# Side-chain swaps in a minibinder against a Bosea Rap1a domain protein

The target is the Rap1a immunity protein domain-containing protein from Bosea sp. 124.

Target sequence: MSVFRANTIALYLPLYFLGALVIANDVSAQTLTAGVVMEKMEAGDRYTYVAGIVEGLAHARFVKDNKDTQGRACIYTWFYDDKATLPKIYAAFEKYPGTLPGAVVGALAATKCGV

Starting minibinder: NEEEKIQEKIEDLLIKLQVMTNSAQGLGDDSGETVSKISELRAFVTKMAEDAGNEHVLKIIKGL

The predicted pose of the binder on its target:
Amino acid sequence: MSVFRANTIALYLPLYFLGALVIANDVSAQTLTAGVVMEKMEAGDRYTYVAGIVEGLAHARFVKDNKDTQGRACIYTWFYDDKATLPKIYAAFEKYPGTLPGAVVGALAATKCGV
Amino acid sequence: NEEEKIQEKIEDLLIKLQVMTNSAQGLGDDSGETVSKISELRAFVTKMAEDAGNEHVLKIIKGL
Repeated sequence: MSVFRANTIALYLPLYFLGALVIANDVSAQTLTAGVVMEKMEAGDRYTYVAGIVEGLAHARFVKDNKDTQGRACIYTWFYDDKATLPKIYAAFEKYPGTLPGAVVGALAATKCGV
Repeated sequence: NEEEKIQEKIEDLLIKLQVMTNSAQGLGDDSGETVSKISELRAFVTKMAEDAGNEHVLKIIKGL
């Protein structure tokens, strides 16, 4: 036991610094882009994520329109009632993979429903 | 017909312009290359929309 007593604390310091360095090196913020959504999200999670963006866009439109419901209703009809919309959104995510997903969905919604 | 194809092209370019503009703003990208590309596309889409009488597209561009 005498061999461990002399250097016990010194042996732990290098290991602690190695652990901290590994944790620091693992911290990498990757921007959640349209391409990452298509590559990394499973289909159910991807739909839920896009629907969240659409709900945010719809509410922001309602507020911007001073509680007029027409623009919000257009966004809801476009997303929920048009079966072609979701494939178009995913195709646009593939077309603009380095961009923000909200930028893509917002562009499609504005093109359909105005601003 | 040819008019419908022109309007579809304008809308496709509008989507590209909006995506580039919205994404640059969201990322905080104000580099000269990005600003220049957006400015060139904006001018091109504006001209096409004006020539085609597409007021819907022109209104959206004004909001960018």

All structures and binding effects described here are computed, and none has been measured.

## The flanks of the site

The first mutant carries p.Lys59Tyr in binder helix 3, where the lysine only grazes target Val115. It is predicted to bind far worse than the starting design. No reliable bound arrangement emerges, and so slight an original contact does not explain the loss.

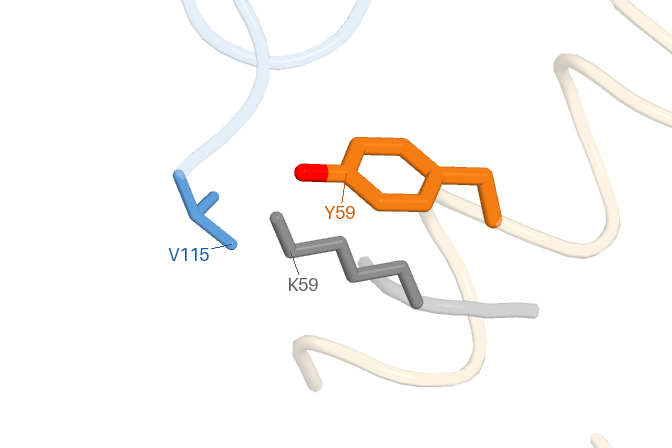
The p.Lys59Tyr swap beside target Val115, with the old side chain gray, the new one orange and target residues blue. Throughout, dashed lines are the polar contacts of just the one model drawn; some don't hold up in repeat predictions, and the text doesn't count them.

In binder helix 1, p.Leu14Arg replaces a leucine that brushes target Thr111. Predicted binding is sharply reduced from the start. The complex cannot be modelled with confidence; perhaps the leucine supports the binder's own packing in a way that charged arginine cannot.

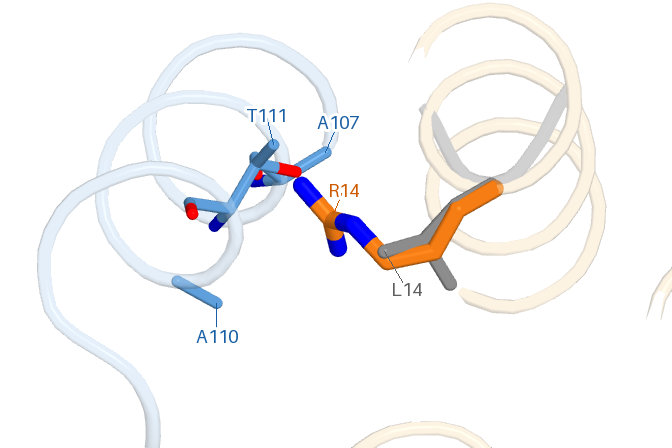
The p.Leu14Arg mutant laid onto the earlier pose, near target Ala107, Ala110 and Thr111.

The swap p.Leu27Ile reshapes a helix 1 side chain that rests against Leu100 in a target loop. The mutant is expected to be a weaker binder than the start. Ile27 finds no lasting partner, and packing on target Thr99, Val104 and Leu108 is lost, despite gains at Ala103 and Thr111. Branching nearer the backbone may leave isoleucine poorly shaped to reach the loop.

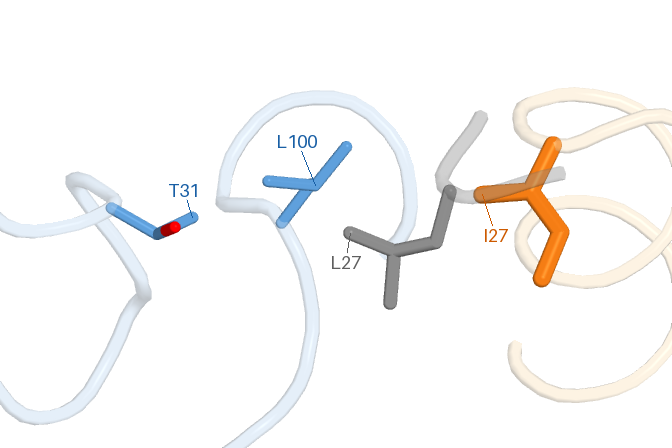
The p.Leu27Ile swap with target Thr31 and Leu100.

Next door, p.Gly26Leu adds a side chain where glycine scarcely meets target Leu100. Predicted binding is reduced, so the starting design stays. Leu26 lies against target Leu100 and Ala103, but binder Ser23 loses both its packing on target Thr99 and its hydrogen bond to the Leu100 backbone. Disturbing that grip may cost more than the new packing returns.

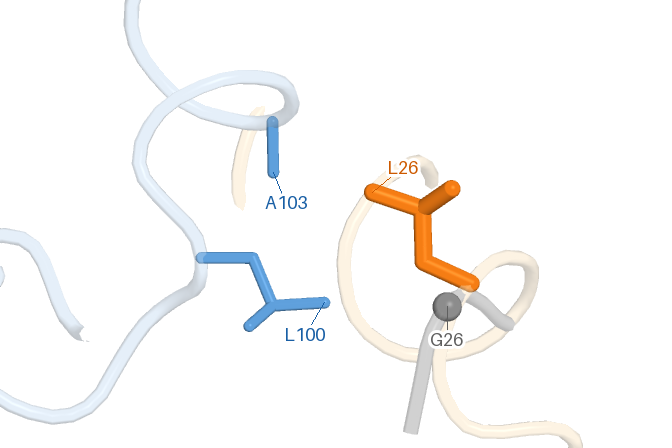
The p.Gly26Leu swap with target Leu100 and Ala103.

## The middle of helix 1

The swap p.Gln18Leu removes a glutamine that lies against target Ala107 and hydrogen bonds to its backbone and to Thr111. This mutant is predicted to bind better and becomes the best design so far. Leu18 covers target Ala107 and Ala110, while binder Asn22 gains a hydrogen bond to the target's Ala103 backbone. Some packing elsewhere is lost, but the alanine methyl groups probably suit a nonpolar partner, which sheds water more cheaply than an amide.

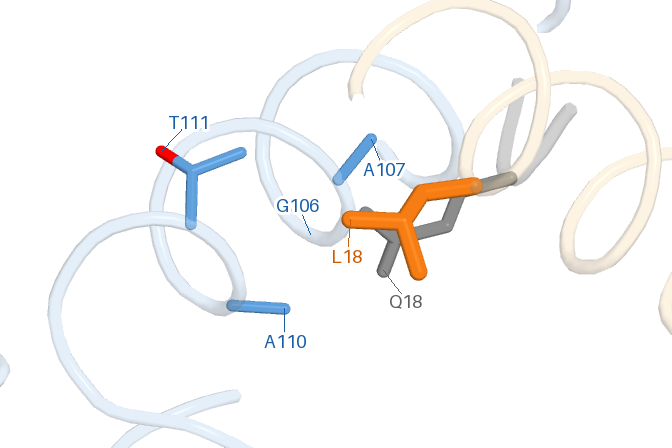
The p.Gln18Leu swap with target Gly106, Ala107, Ala110 and Thr111.

With Leu18 retained, p.Lys16Leu replaces a lysine that now only skims target Tyr96. Predicted binding is reduced. Leu16 does settle against the tyrosine, so the contacts alone do not account for the result; the lysine's charge or its tolerance of water may matter.

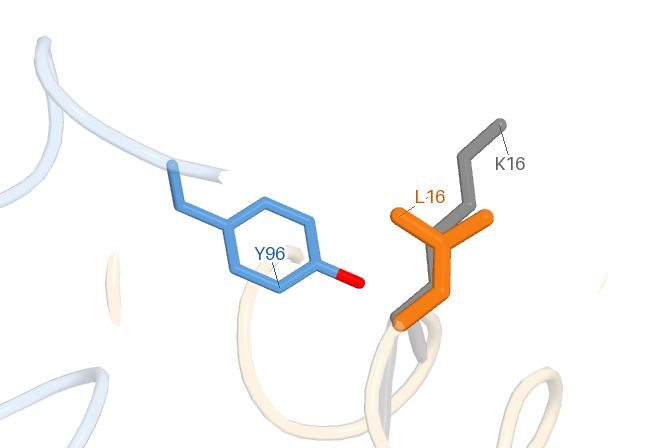
The p.Lys16Leu swap beside target Tyr96.

A turn along, p.Val19Phe enlarges a valine that sits against target Tyr96. The mutant is expected to be a much weaker binder than the Leu18 design. It has no dependable docked position, which suggests that the space here is too tight for an aromatic ring.

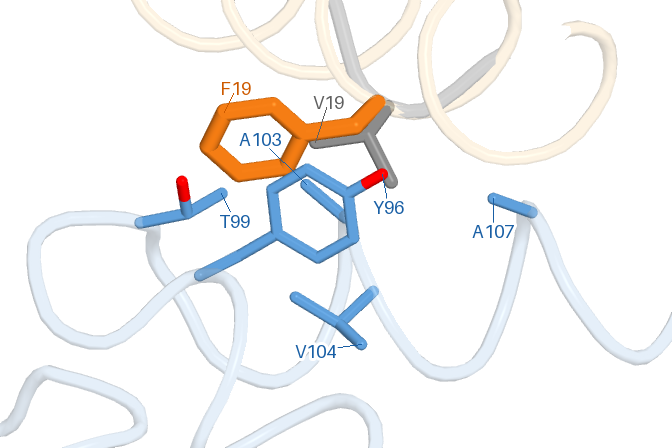
The p.Val19Phe mutant laid onto the earlier pose, among target Tyr96, Thr99, Ala103, Val104 and Ala107.

In p.Asn22Phe, the outgoing asparagine touches target Ala103 and hydrogen bonds to its backbone. Predicted binding is improved, and Phe22 joins Leu18 in the best design so far. The ring spreads across target Ala103, Gly106, Ala107 and Ala110, and binder Leu27 regains its hold on target Leu100. Glycine and alanines leave a shallow, nonpolar helix face that likely suits a broad, flat side chain.

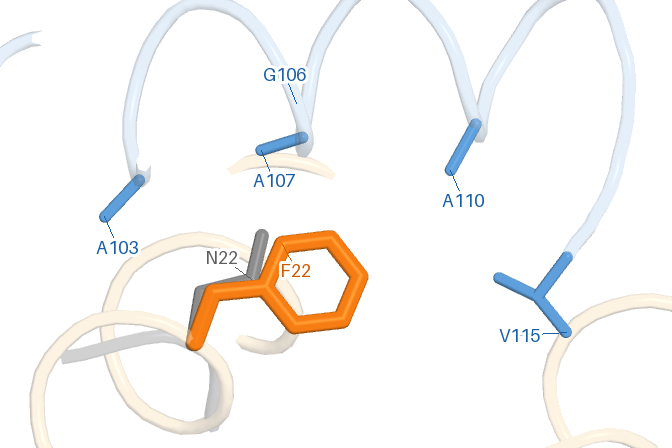
The p.Asn22Phe swap with target Ala103, Gly106, Ala107 and Ala110.

The swap p.Ser23Asn lengthens a serine that by now makes only glancing contact with target Thr99 and Ala103. This mutant is expected to be a stronger binder, and Asn23 is carried forward with Leu18 and Phe22. It leans on target Thr99 and hydrogen bonds to the Leu100 backbone. The extra reach apparently restores the contacts that serine made in the starting design.

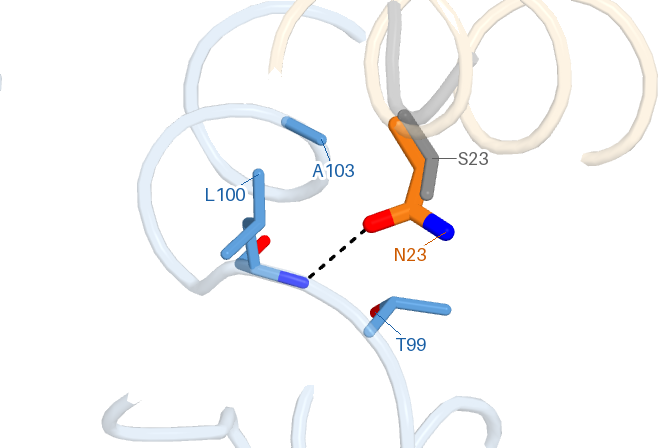
The p.Ser23Asn swap with target Thr99, Leu100 and Ala103.

## The ends of helix 1 and the alanine patch

Near the binder's amino terminus, p.Glu3Gln neutralizes a glutamate with no persistent target contact. Predicted binding is essentially unchanged, and the swap is not kept. Gln3 also stays clear of the target, probably too far away for the charge to matter.

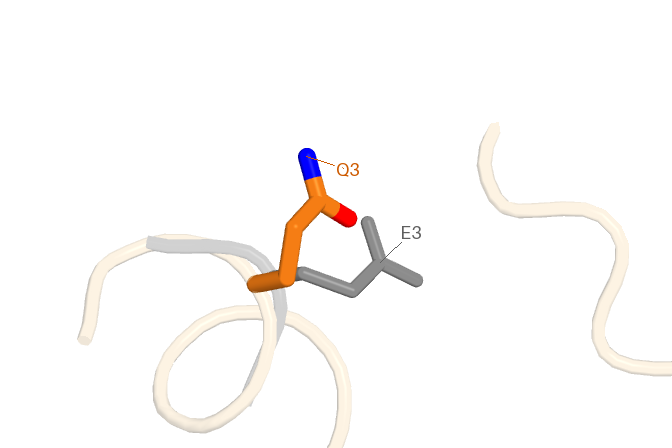
The p.Glu3Gln swap, with no target residue close enough to draw.

At the helix's other end, p.Leu27Lys puts a charge in place of the leucine lying on target Leu100. The mutant is predicted to bind about as well as the best design so far, which keeps Leu27. Lysine preserves the contact, presumably through its flexible hydrocarbon stem. Taken with the earlier isoleucine, this suggests that reach and shape count for more than charge here.

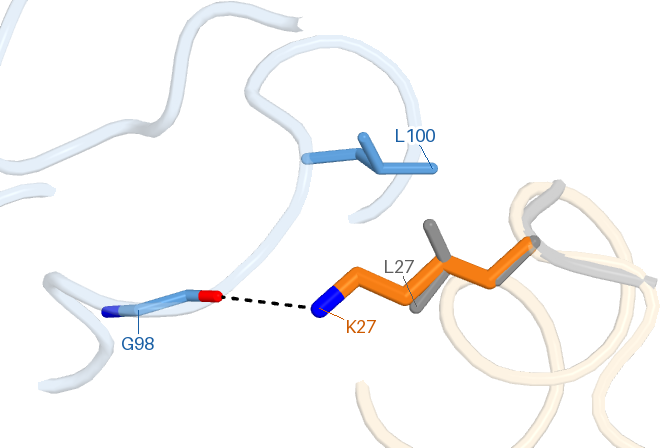
The p.Leu27Lys swap with target Gly98 and Leu100.

The swap p.Phe22Asp exchanges the ring spanning target Ala103, Gly106, Ala107 and Ala110 for a short carboxylate. Predicted binding is greatly reduced. Asp22 reaches only Ala103, and binder Val19 parts from target Ala107. The likely cost is both lost coverage and a charge held against a nonpolar surface.

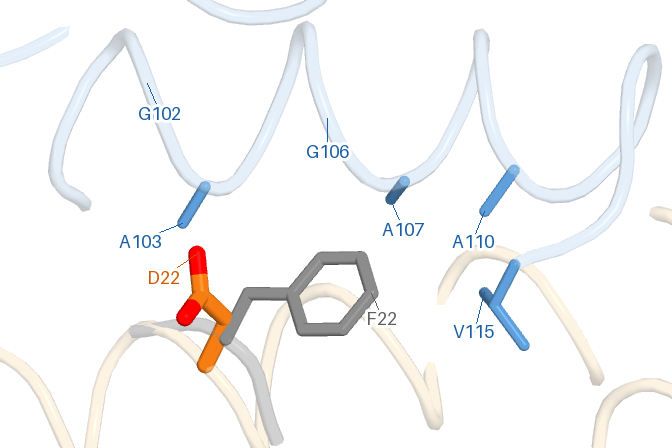
The p.Phe22Asp swap with target Ala103, Gly106, Ala107 and Ala110.

## Around target Thr111 and Leu100

On binder helix 3, p.His56Arg replaces a histidine that hydrogen bonds to the backbone of target Thr111. Predicted binding is about the same, and His56 stays. Arginine makes an equivalent bond, so its added length and charge seem to offer little.

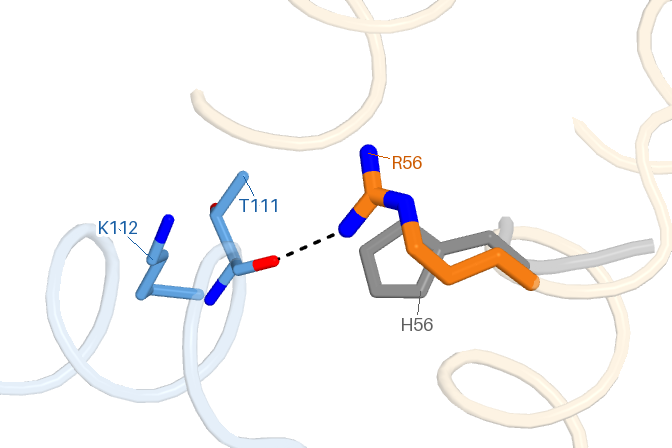
The p.His56Arg swap with target Thr111 and Lys112.

The swap p.His56Glu puts an acid in place of that same backbone-bonded histidine. The mutant is expected to be neither a stronger nor a weaker binder, and is set aside. Glu56 has no stable contact with the target, implying that the hydrogen bond contributes little.

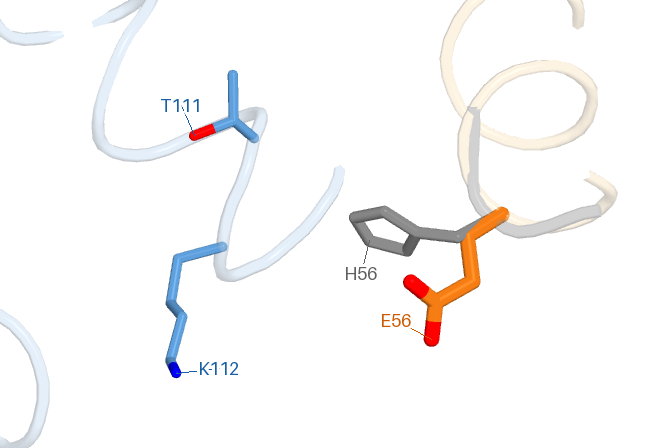
The p.His56Glu swap with target Thr111 and Lys112.

Back in helix 1, p.Ile15Thr puts a smaller, polar residue where isoleucine meets target Leu108. Predicted binding is effectively unchanged, so Ile15 remains. Thr15 instead hydrogen bonds to target Thr111, while binder Val19 leaves target Val104 and binder Ile60 reaches target Gly114. The gains and losses may roughly cancel.

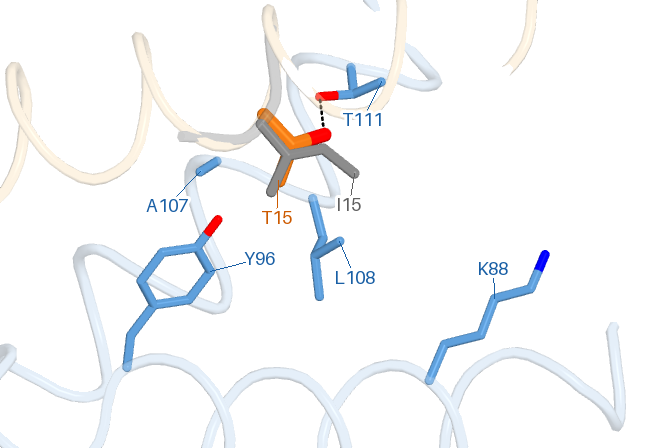
The p.Ile15Thr swap with target Lys88, Tyr96, Ala107, Leu108 and Thr111.

The swap p.Gly26Leu returns, now alongside Leu18, Phe22 and Asn23, with the glycine again just grazing target Leu100. It is predicted to bind about as well as the best design so far and is not adopted. Leu26 contacts target Leu100, Gly102 and Ala103, and this time binder residue 23 keeps its grip on the loop. That may be why the earlier penalty disappears.

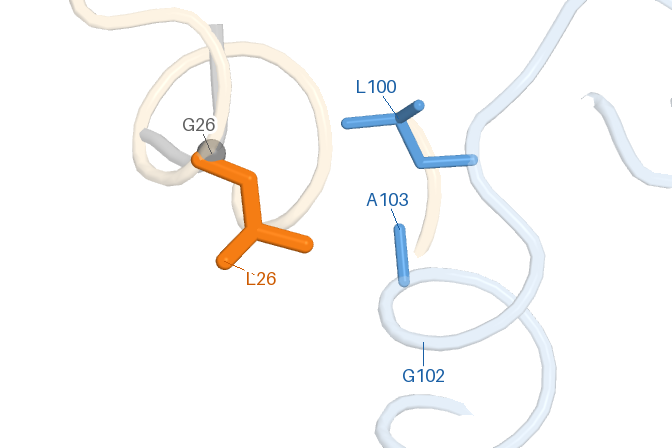
The p.Gly26Leu swap with target Leu100, Gly102 and Ala103.

In helix 3, p.Ile60His replaces an isoleucine nestled against target Thr111. The mutant is predicted to bind far worse. His60 still touches Thr111 and even adds a hydrogen bond to its backbone, so the contacts do not explain the drop. A polar ring may be costly to bury here, or may fit poorly against the binder's own helices.

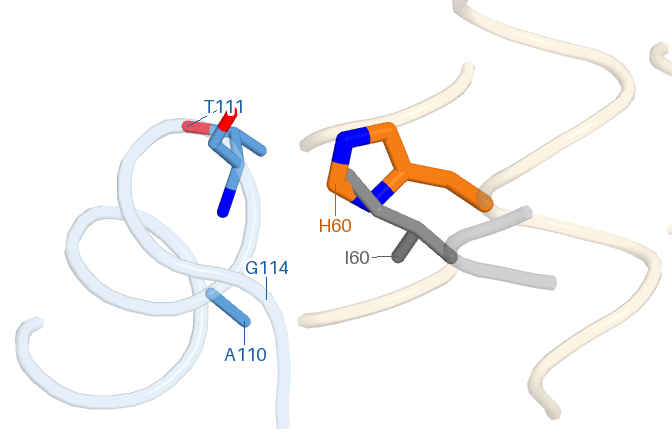
The p.Ile60His swap with target Ala110, Thr111 and Gly114.

## The whole interface

The best design overall combines p.Gln18Leu, p.Asn22Phe and p.Ser23Asn. It is predicted to bind far better than the start, with a confidently modelled interface.

Final sequence: NEEEKIQEKIEDLLIKLLVMTFNAQGLGDDSGETVSKISELRAFVTKMAEDAGNEHVLKIIKGL

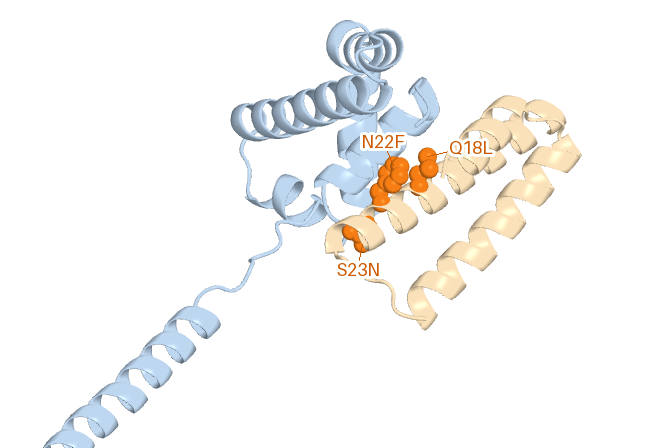
The final complex, with the target pale blue, the binder pale orange and side chains that differ from the start as orange spheres.

The predictions favor nonpolar cover for the target helix face formed by Ala103, Gly106, Ala107 and Ala110, supplied by leucine at binder position 18 and phenylalanine at 22. Beside these, they favor a compact valine at 19 and an asparagine at 23 that reaches the backbone of target Leu100. Binder position 27 seems to need enough reach to touch that same leucine, and at 60 they prefer isoleucine against target Thr111.

Binder positions 3, 15 and 56 tolerate the swaps tried, while leucine at 26 is neutral at best. The predictions favor keeping binder Leu14, Lys16 and Lys59, though each is compared with only one alternative. They argue against a bulky ring at 19, a carboxylate at 22, isoleucine at 27 and histidine at 60.